# A nanobody against an Oceanotoga GNAT-family acetyltransferase

The starting design was a nanobody that sat against a GNAT-family acetyltransferase from Oceanotoga, using CDR2, CDR3 and a little framework. None of these binders was made or assayed; all structures and outcomes were computed.

Target sequence: MKSLLKDIQICKKNYSDYIRYEIYHKKENARIGSISLKGILFINESLKKGYEFGYGINKDFWNKGIMTESVKLFSNDFFTNFKQYVLYAETLKGNIASQKVLRNNDFKIIYEKTLTYIWLKEKSF

Starting nanobody: QVQLVESGGGSVQAGGSLRLSCAASGSLSSFNYLAWFRQAPGKGREGVAVIGRIIVYADAVKGRFTISQDNAKNTLYLQMNSLKPEDTAMYYCAAKDGGYWYSDPGLNEEDFYWGQGTQVTVSS

In silico complex, binder last:
């Protein structure tokens, strides 16, 4: 994990109401993944107002802890900048790799659709 | 904008088969997600099957329905076998443009383009 993180650079994009991370392989200077907000999500009246985010990484870099660490940094930055919001994600039910990234970042399944799970993370007190 | 048109619906007895088709005005290969949804009377719309980074089926149809695409004909299909009365619904073709790096999280029904639907009725 550490050796791959040493070869990987994260570049933040500056936006007034938007957070985006681009993930680069240092040697190749090539983008291998990204994380970004998708927009405000409001599932129903009983759920907290929050933002949905999405992420992806080239499959050659899966299961190396890179996305897990990147989502950790992203979620911390989100809660610093969007203090009154929660963070939502959606995964297909069969996407075990993506689900592991979310579980390792303390997201919890809060709603089940026919094809997907909805995940939530709240700021820790 | 993208137009989606479903066909192949109809009435069939339980245990029968139907094949739904969805023709698109734009290239289906440019979408990150292609899906079928359905809505029974008095119920909310629910996902049936999706082609994304993986293929996922709703539990109620797994093993009976098969989603597929034919890029040469630019058509999305839903093969429905062993149909049950509970499968009676309006079936909708749906497509979502990712436009960027593939991400599995953040799939949301509001981001799909939708067809007008085709009715499937399964009698006892």
């Amino acid at each position: 994990m550490k050796s791959l993180l040493k070869d990987i650079q994260i570049c933040k994009k500056n936006y007034s109401d938007y957070i985006r991370y681009e993930i680069y392989h240092k040697k190749e200077n090539a983008r291998i993944g990204s994380i970004s907000l998708k927009g405000i999500l409001f599932i129903n009246e009983s759920l907290k107002k929050g933002y949905e985010f999405g992420y992806g990484i080239n499959k050659d870099f899966w299961n190396k802890g890179i996305m897990t660490e990147s989502v950790k940094l992203f979620s911390n930055d989100f809660f610093t900048n969007f203090k009154q919001y929660v963070l939502y994600a959606e995964t297909l039910k069969g996407n075990i790799a993506s689900q592991k990234v979310l579980r390792n970042n303390d997201f919890k399944i809060i709603y089940e659709k026919t094809l997907t799970y909805i995940w939530l993370k709240e700021k820790s007190f | 904008q993208v137009q989606l048109v479903e066909s192949g619906g109809g009435s069939v007895q339980a245990g029968g088969s139907l094949r739904l088709s969805c023709a698109a005005s734009g290239s289906l290969s440019s979408f990150n997600y292609l899906a079928w949804f359905r809505q029974a009377p008095g119920k909310g719309r629910e996902g049936v099957a999706v082609i994304g980074r993986i293929i996922v089926y709703a539990d109620a149809v797994k093993g009976r329905f098969t989603i597929s695409q034919d890029n040469a004909k630019n058509t999305l299909y839903l093969q429905m076998n062993s149909l049950k009365p509970e499968d009676t619904a309006m079936y909708y073709c749906a497509a979502k443009d990712g436009g960027y790096w593939y991400s599995d999280p953040g799939l949301n029904e509001e981001d799909f383009y939708w067809g007008q639907g085709t009715q499937v009725t399964v009698s006892s």

Numbering runs sequentially along each chain, without an antibody scheme. Binder V50 and V56, in CDR2, rested on target L92 and L115, while framework E46 and G47 met target T114. CDR3 reached across the target's strands, touching R31, E52, Y55, G56 and E90. Each trial made replacements in the baseline, the best design up to that point.

## Trial 1: A58F and D104R

Binder A58, in CDR2, lay against target T114. D104, in CDR3, touched target L92 and hydrogen-bonded to target N95.

Predicted binding suffered badly, and the baseline stood. No reliable pose emerged. Either a bulky ring replacing a methyl group or the charge reversal could have disrupted the fit.

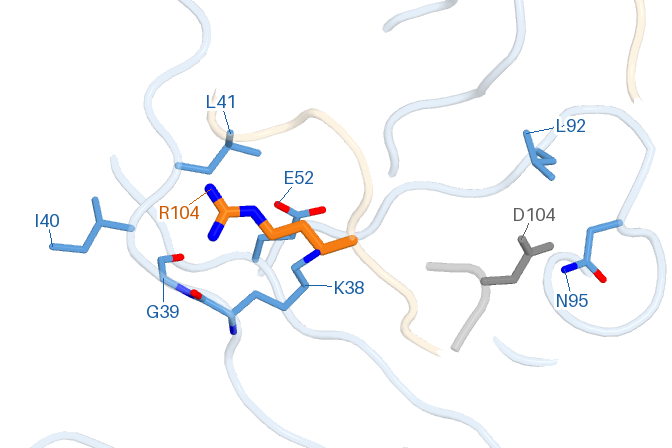
D104R overlaid on the earlier pose near target E52, L92 and N95, with the old side chain gray, the new one orange and target residues blue. Only one of the repeated predictions is pictured each time, with dashes for its possible hydrogen bonds; a bond that most other predictions lack is treated as absent in the text.

## Trial 2: R53W, I54R, Y100F and D111E

In CDR2, R53 contacted target W62, and I54 contacted target L92 and G94. In CDR3, Y100 packed and hydrogen-bonded against target R31, while D111 grazed target K38.

The set was modelled as strongly unfavorable and was dropped. The binder could not be placed confidently. Putting a charge beside a leucine was one plausible cost among several.

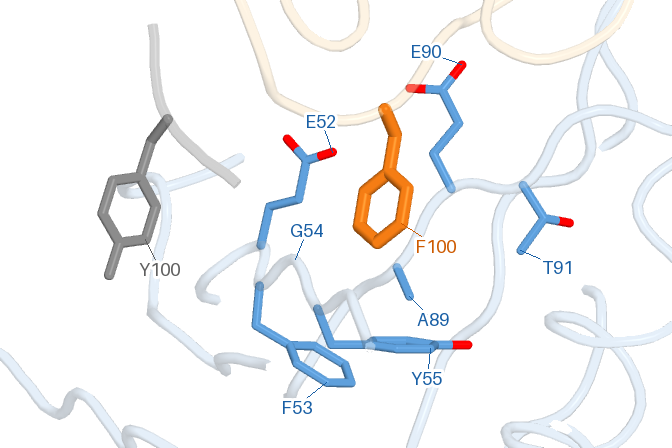
Y100F overlaid on the earlier pose, with target E52, Y55 and E90.

## Trial 3: V50I and D104N

Binder V50 sat on target L92 and L115, and D104 supplied a hydrogen bond to target N95.

The model expected binding to fall, so neither replacement was kept. I50 preserved the valine's contacts. N104 still touched target L92 but lost the bond, and binder Y100 stopped packing on target R31. Aspartate may have been the better hydrogen-bond acceptor here.

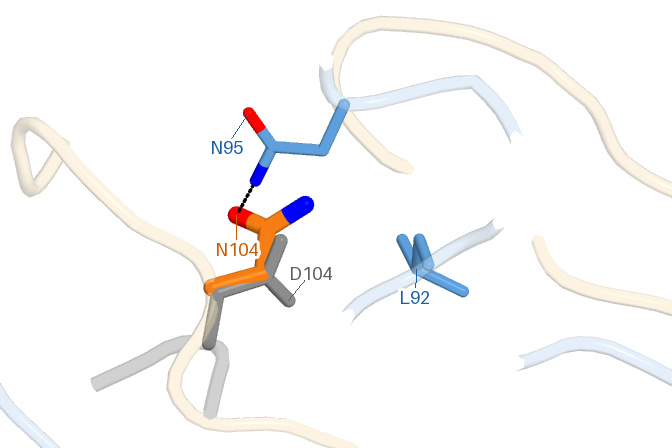
D104N with target L92 and N95.

## Trial 4: S103T and G106F

In CDR3, S103 lay against target Y55 and hydrogen-bonded to its backbone. The backbone of G106 bonded to target E52.

Predicted binding was essentially unaffected, and the baseline stayed. T103 added contact with target G54 and a backbone-to-backbone bond with target Y55. F106 packed on target L41, E52 and E90, its backbone now bonding to E90. Losses, including binder Y100's packing on target R31, may have offset these gains.

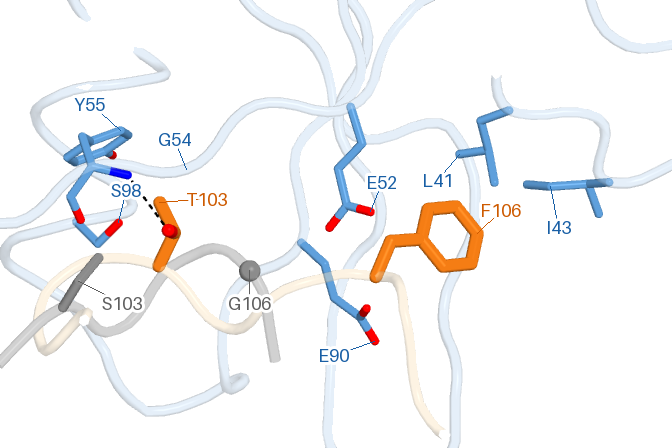
S103T and G106F near target L41, E52, Y55 and E90, with the old binder overlaid on the new pose.

## Trial 5: I54L and L107S

Binder I54 touched target L92 and G94, and L107, in CDR3, rested on target E90.

The pair came out as highly unfavorable in the prediction and was discarded. No dependable pose formed. Exchanging leucine for a small polar serine was the larger chemical change, making it the likelier cause.

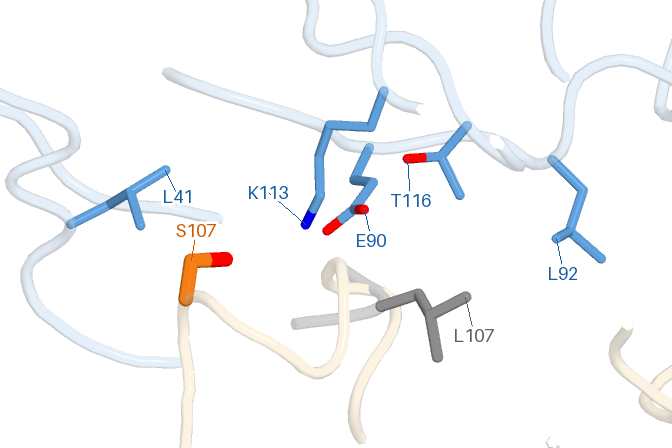
L107S overlaid on the earlier pose, with target E90, L92 and T116.

## Trial 6: K96W and P105N

Both residues belonged to CDR3. K96 had no lasting target contact, and P105 only brushed target K38, F53, G54 and E90.

The model expected a steep fall in binding, leaving the baseline unchanged. The pose became uncertain. Such sparse contacts did not explain this, though the loop's shape may have changed.

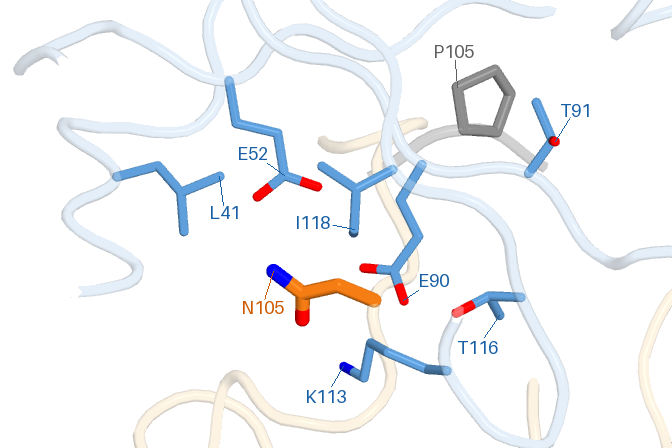
P105N overlaid on the earlier pose, with target E52, E90 and T91.

## Trial 7: I54S, A58N, Y100D and G106Y

Binder I54 met target L92 and G94, and A58 met target T114. Y100 hydrogen-bonded to target R31, as the backbone of G106 did to target E52.

Predicted binding suffered heavily, and the set was rejected. With no trustworthy pose and several contact points altered together, no single replacement could be blamed.

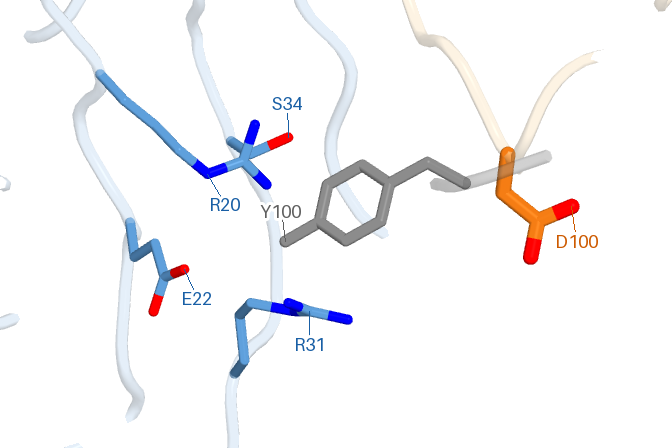
Y100D overlaid on the earlier pose, with target R20, E22, R31 and S34.

## Trial 8: Y57V and P105N

Binder Y57, in CDR2, skimmed target L115, while P105 lay loosely against the target's strands.

The computed effect was unfavorable, and the baseline remained. V57 still only skimmed target L115, and N105 packed on target G54. Binder Y102 gained packing on target S98 as Y100 lost it on target R31. These exchanges offered no clear explanation. Since N105 permitted a pose here, K96W probably contributed to the result of trial 6.

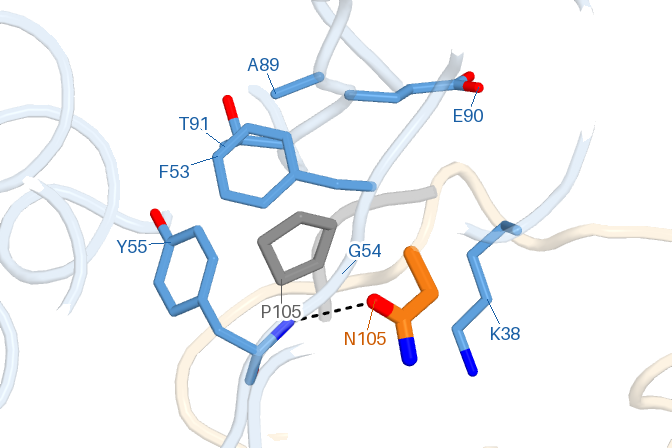
P105N with target K38, F53, G54 and E90.

## Trial 9: R53Q, Y102H, G106T and L107F

Binder R53 rested on target W62, and Y102, in CDR3, grazed target Y55 and G56. G106 bonded through its backbone to target E52, and L107 touched target E90.

The model expected binding to rise sharply, and this variant became the baseline. The pose shifted. Q53 kept target W62, and H102 brushed target K59. T106 packed on target G54 and Y55, bonding to the Y55 backbone through both its own backbone and its side chain. F107 paired backbones with target E90 and packed on E90, T91, L92 and T116. Binder N108 also gained a bond to target E52.

Threonine's hydroxyl and phenylalanine's broad ring may have anchored CDR3 to both strands, although no replacement was tested alone.

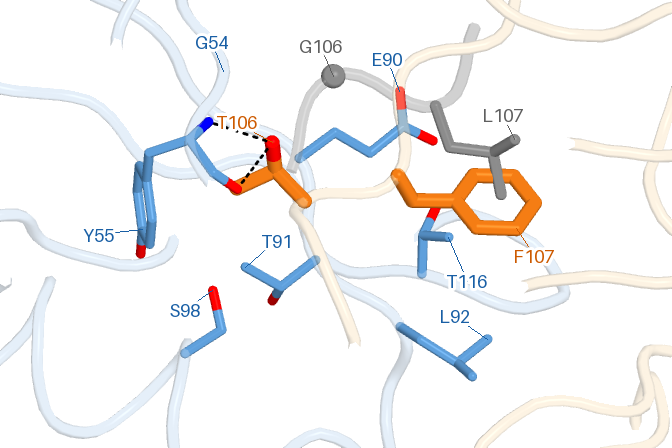
L107F and G106T with target G54, Y55, E90, L92 and T116.

## Trial 10: D104G and T106I

Binder D104 now touched target W62 and bonded through its backbone to target N95. T106 held the target's Y55 strand.

Binding was predicted to suffer greatly, so the trial 9 baseline stood. Neither new residue kept a stable contact, and binder Q53 and N108 lost their packing on target W62 and K38, respectively. Isoleucine lacks threonine's hydroxyl, and glycine may have loosened the loop.

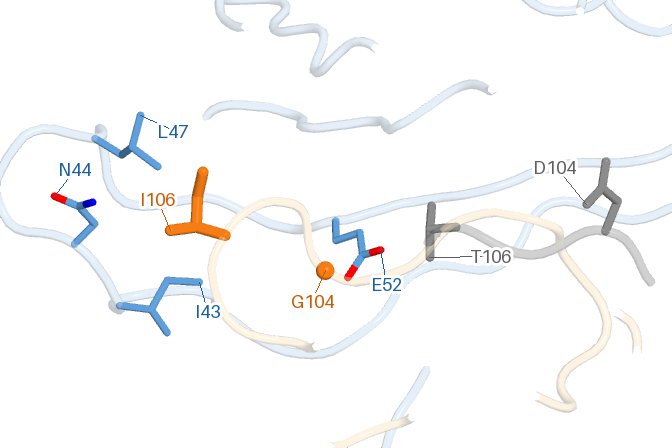
T106I and D104G near target I43, N44, L47 and E52, with the old binder overlaid on the new pose.

## Trial 11: I54G and P105M

Binder I54 touched target G94, while P105 made only glancing contact with target Y55, G56 and N95.

The pair was modelled as favorable, and both replacements entered the baseline. Binder G54 merely brushed target L92. M105 packed on target Y55, G56, W62, A97 and S98, paired backbones with Y55, and bonded through its backbone to N95 and S98. Binder Q53 gained a bond to target N95, and S103 paired with target I57. Packing on target R31 and binder D104's bond to target N95 were lost.

Unlike proline, methionine offers a backbone NH and a long, flexible, nonpolar side chain. That combination probably suited this spot between strand and helix, though I54G may also have helped.

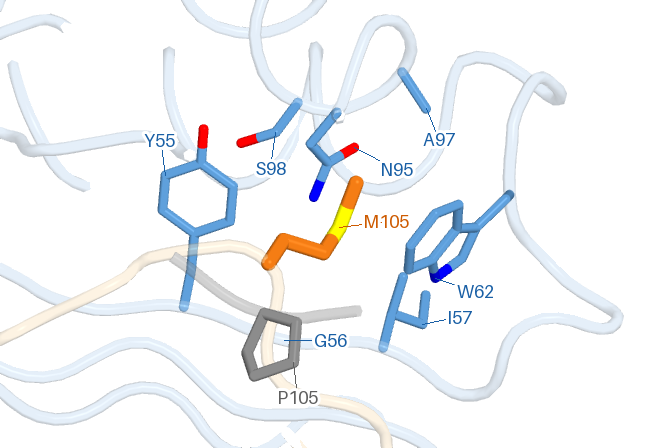
P105M with target Y55, G56, W62, N95, A97 and S98.

## Trial 12: L28I and E110K

Binder L28, in CDR1, had no persistent target contact. E110, in CDR3, sat close to the like charge of target E52.

The model expected binding to rise, and the baseline took both replacements. I28 remained out of steady contact. K110 packed on target K38 and hydrogen-bonded to its backbone, while binder W101 regained target R31. Relief of the repulsion between glutamates was the likeliest reason, though it was not isolated.

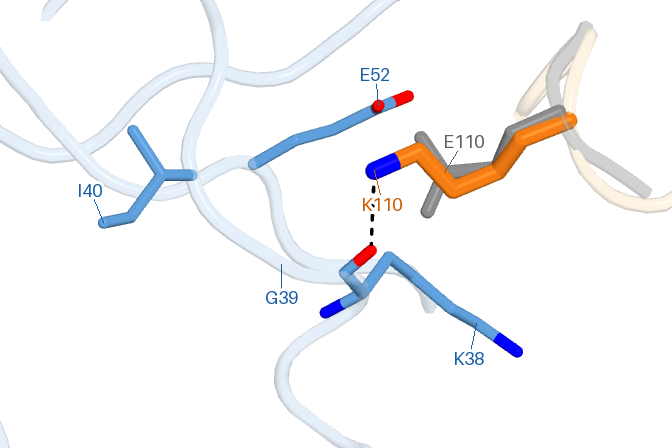
E110K with target K38, G39, I40 and E52.

## Trial 13: Y57R and F107K

Binder Y57 lightly touched target T114 and L115. F107 paired backbones with target E90 and packed on E90, L92 and T116.

Predicted binding suffered severely, and the trial 12 baseline held. No convincing pose remained. Lysine might have seemed a natural partner for target E90, but it probably could not replace the ring's packing.

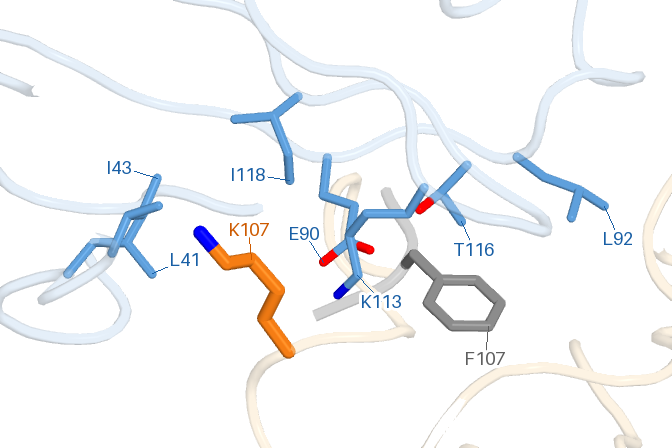
F107K overlaid on the earlier pose, with target E90, L92, K113 and T116.

## Trial 14: G52S and T106D

Binder G52, in CDR2, grazed target L92. T106 packed on target G54 and Y55 and bonded to the Y55 backbone.

The prediction was very unfavorable, and the pair was dropped. The pose moved, leaving S52 still grazing target L92 and D106 only brushing target K38, G54 and Y55. Binder Q53 lost target N95, V56 lost target L92, and D59 approached the like-charged target E112. As with isoleucine, losing the hydroxyl at binder position 106 may have released the strand.

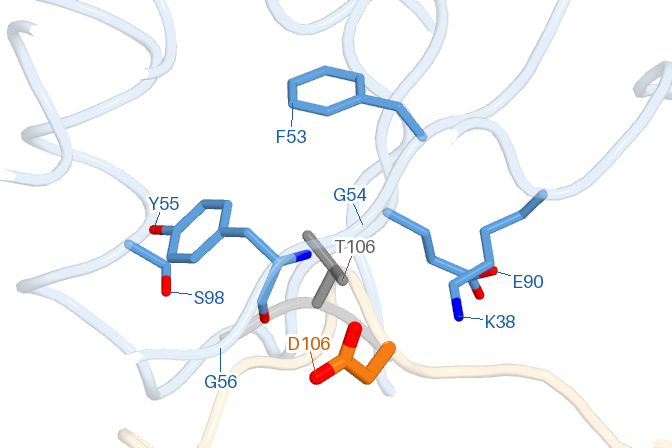
T106D with target K38, G54, Y55 and E90.

## Trial 15: Y33I, Y57K, S103G and D111E

Binder Y33, in CDR1, lay on target L92, and Y57 skimmed target T114 and L115. S103 paired backbones with target I57 and touched target K59. D111 packed against target K38 and formed a salt bridge with it.

The model expected binding to fall a long way, so nothing was carried forward. I33 and K57 kept similar contacts. G103 and E111 kept the backbone bond and salt bridge but lost their packing. Binder V56 also lost target L92, and H102 lost target G56 and I57. The polar links apparently could not compensate for a looser fit.

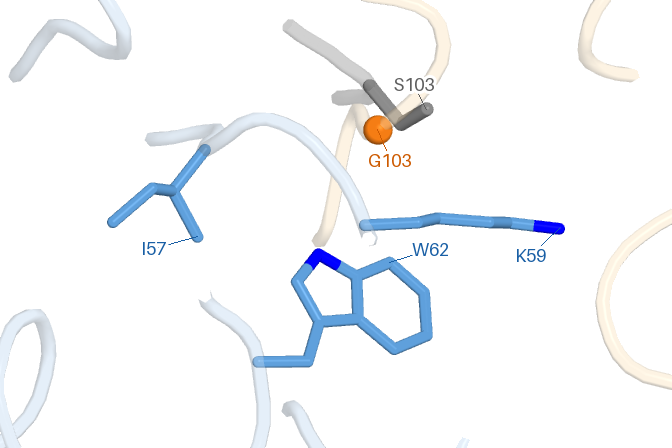
S103G with target I57, K59 and W62.

## Trial 16: V50M, S103I, M105Y and F107L

Binder V50 covered target L92 and L115. S103, M105 and F107 paired backbones with target I57, Y55 and E90, respectively, and M105 also packed toward the target's helix.

Computed binding suffered sharply, and the baseline stayed. M50 kept its contacts, but I103 only brushed target Y55 and N95, while Y105 and L107 only brushed target E90. Binder T106 lost its backbone pairing, and K110 lost target K38. CDR3 evidently needed particular side-chain shapes as well as hydrophobicity.

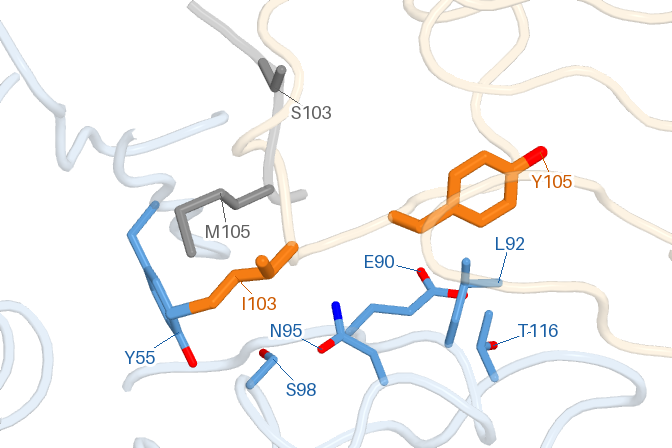
M105Y and S103I near target Y55, E90, N95 and S98, with the old binder overlaid on the new pose.

## Trial 17: Y33K, W101F, N108V and D111N

Binder Y33 touched target L92. In CDR3, W101 packed on target R31 and bonded through its backbone to target N58. N108 touched target K38 and bonded to target E52 and the F53 backbone, while D111 salt-bridged to K38.

The set was predicted to be deeply unfavorable and was rejected. The model found no secure placement. Valine cannot make asparagine's side-chain bonds, and asparagine cannot form a salt bridge, so several losses probably compounded.

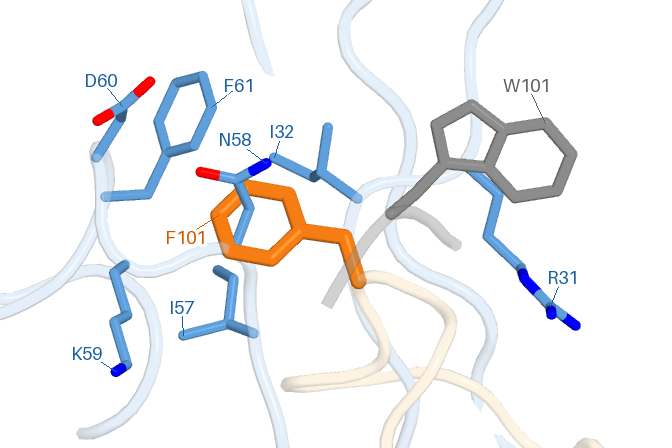
W101F overlaid on the earlier pose, with target R31, I57, N58 and K59.

## Trial 18: D104I and F107K

Binder D104 by now only grazed target Y55 and G56, whereas F107 still packed on target E90, L92 and T116.

The model expected a large fall in binding, and the baseline was retained. Again no credible pose appeared. F107K had now accompanied this result with different partners, strengthening the suspicion that the ring mattered.

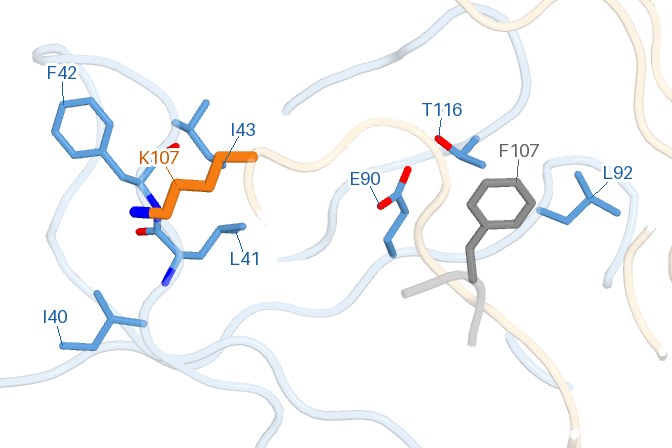
F107K overlaid on the earlier pose, with target L41, E90, L92 and T116.

## The final design and what the target wants

The best design came from trial 12 and carried L28I, R53Q, I54G, Y102H, P105M, G106T, L107F and E110K. It was predicted to bind far better than the start, with a confidently modelled interface.

Final nanobody: QVQLVESGGGSVQAGGSLRLSCAASGSISSFNYLAWFRQAPGKGREGVAVIGQGIVYADAVKGRFTISQDNAKNTLYLQMNSLKPEDTAMYYCAAKDGGYWHSDMTFNEKDFYWGQGTQVTVSS

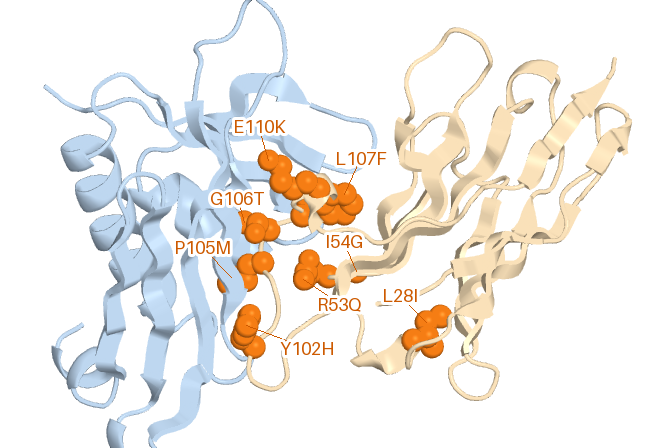
The whole final complex, with the target pale blue, the binder pale orange and side chains that differ from the start as orange spheres.

The predictions favored a CDR3 that paired its backbone with target Y55, I57 and E90. At binder position 105 they favored a flexible nonpolar side chain reaching target W62 and A97; at 106, a small hydroxyl-bearing residue beside the target Y55 backbone; and at 107, an aromatic ring over target E90, L92 and T116.

Around that core, the favored design placed binder N108, K110 and D111 along target K38 and E52, W101 against target R31, and Q53 against target N95. Binder Y33, V50 and V56 covered target L92, the valines also reaching L115, while E46, G47 and A58 met target T114.

The predictions argued against an acidic residue at binder position 110, loss of the hydroxyl at 106, and serine or lysine at 107. Every variant that replaced binder D104 also fared worse. Because replacements always came in groups, each of these preferences remained an inference.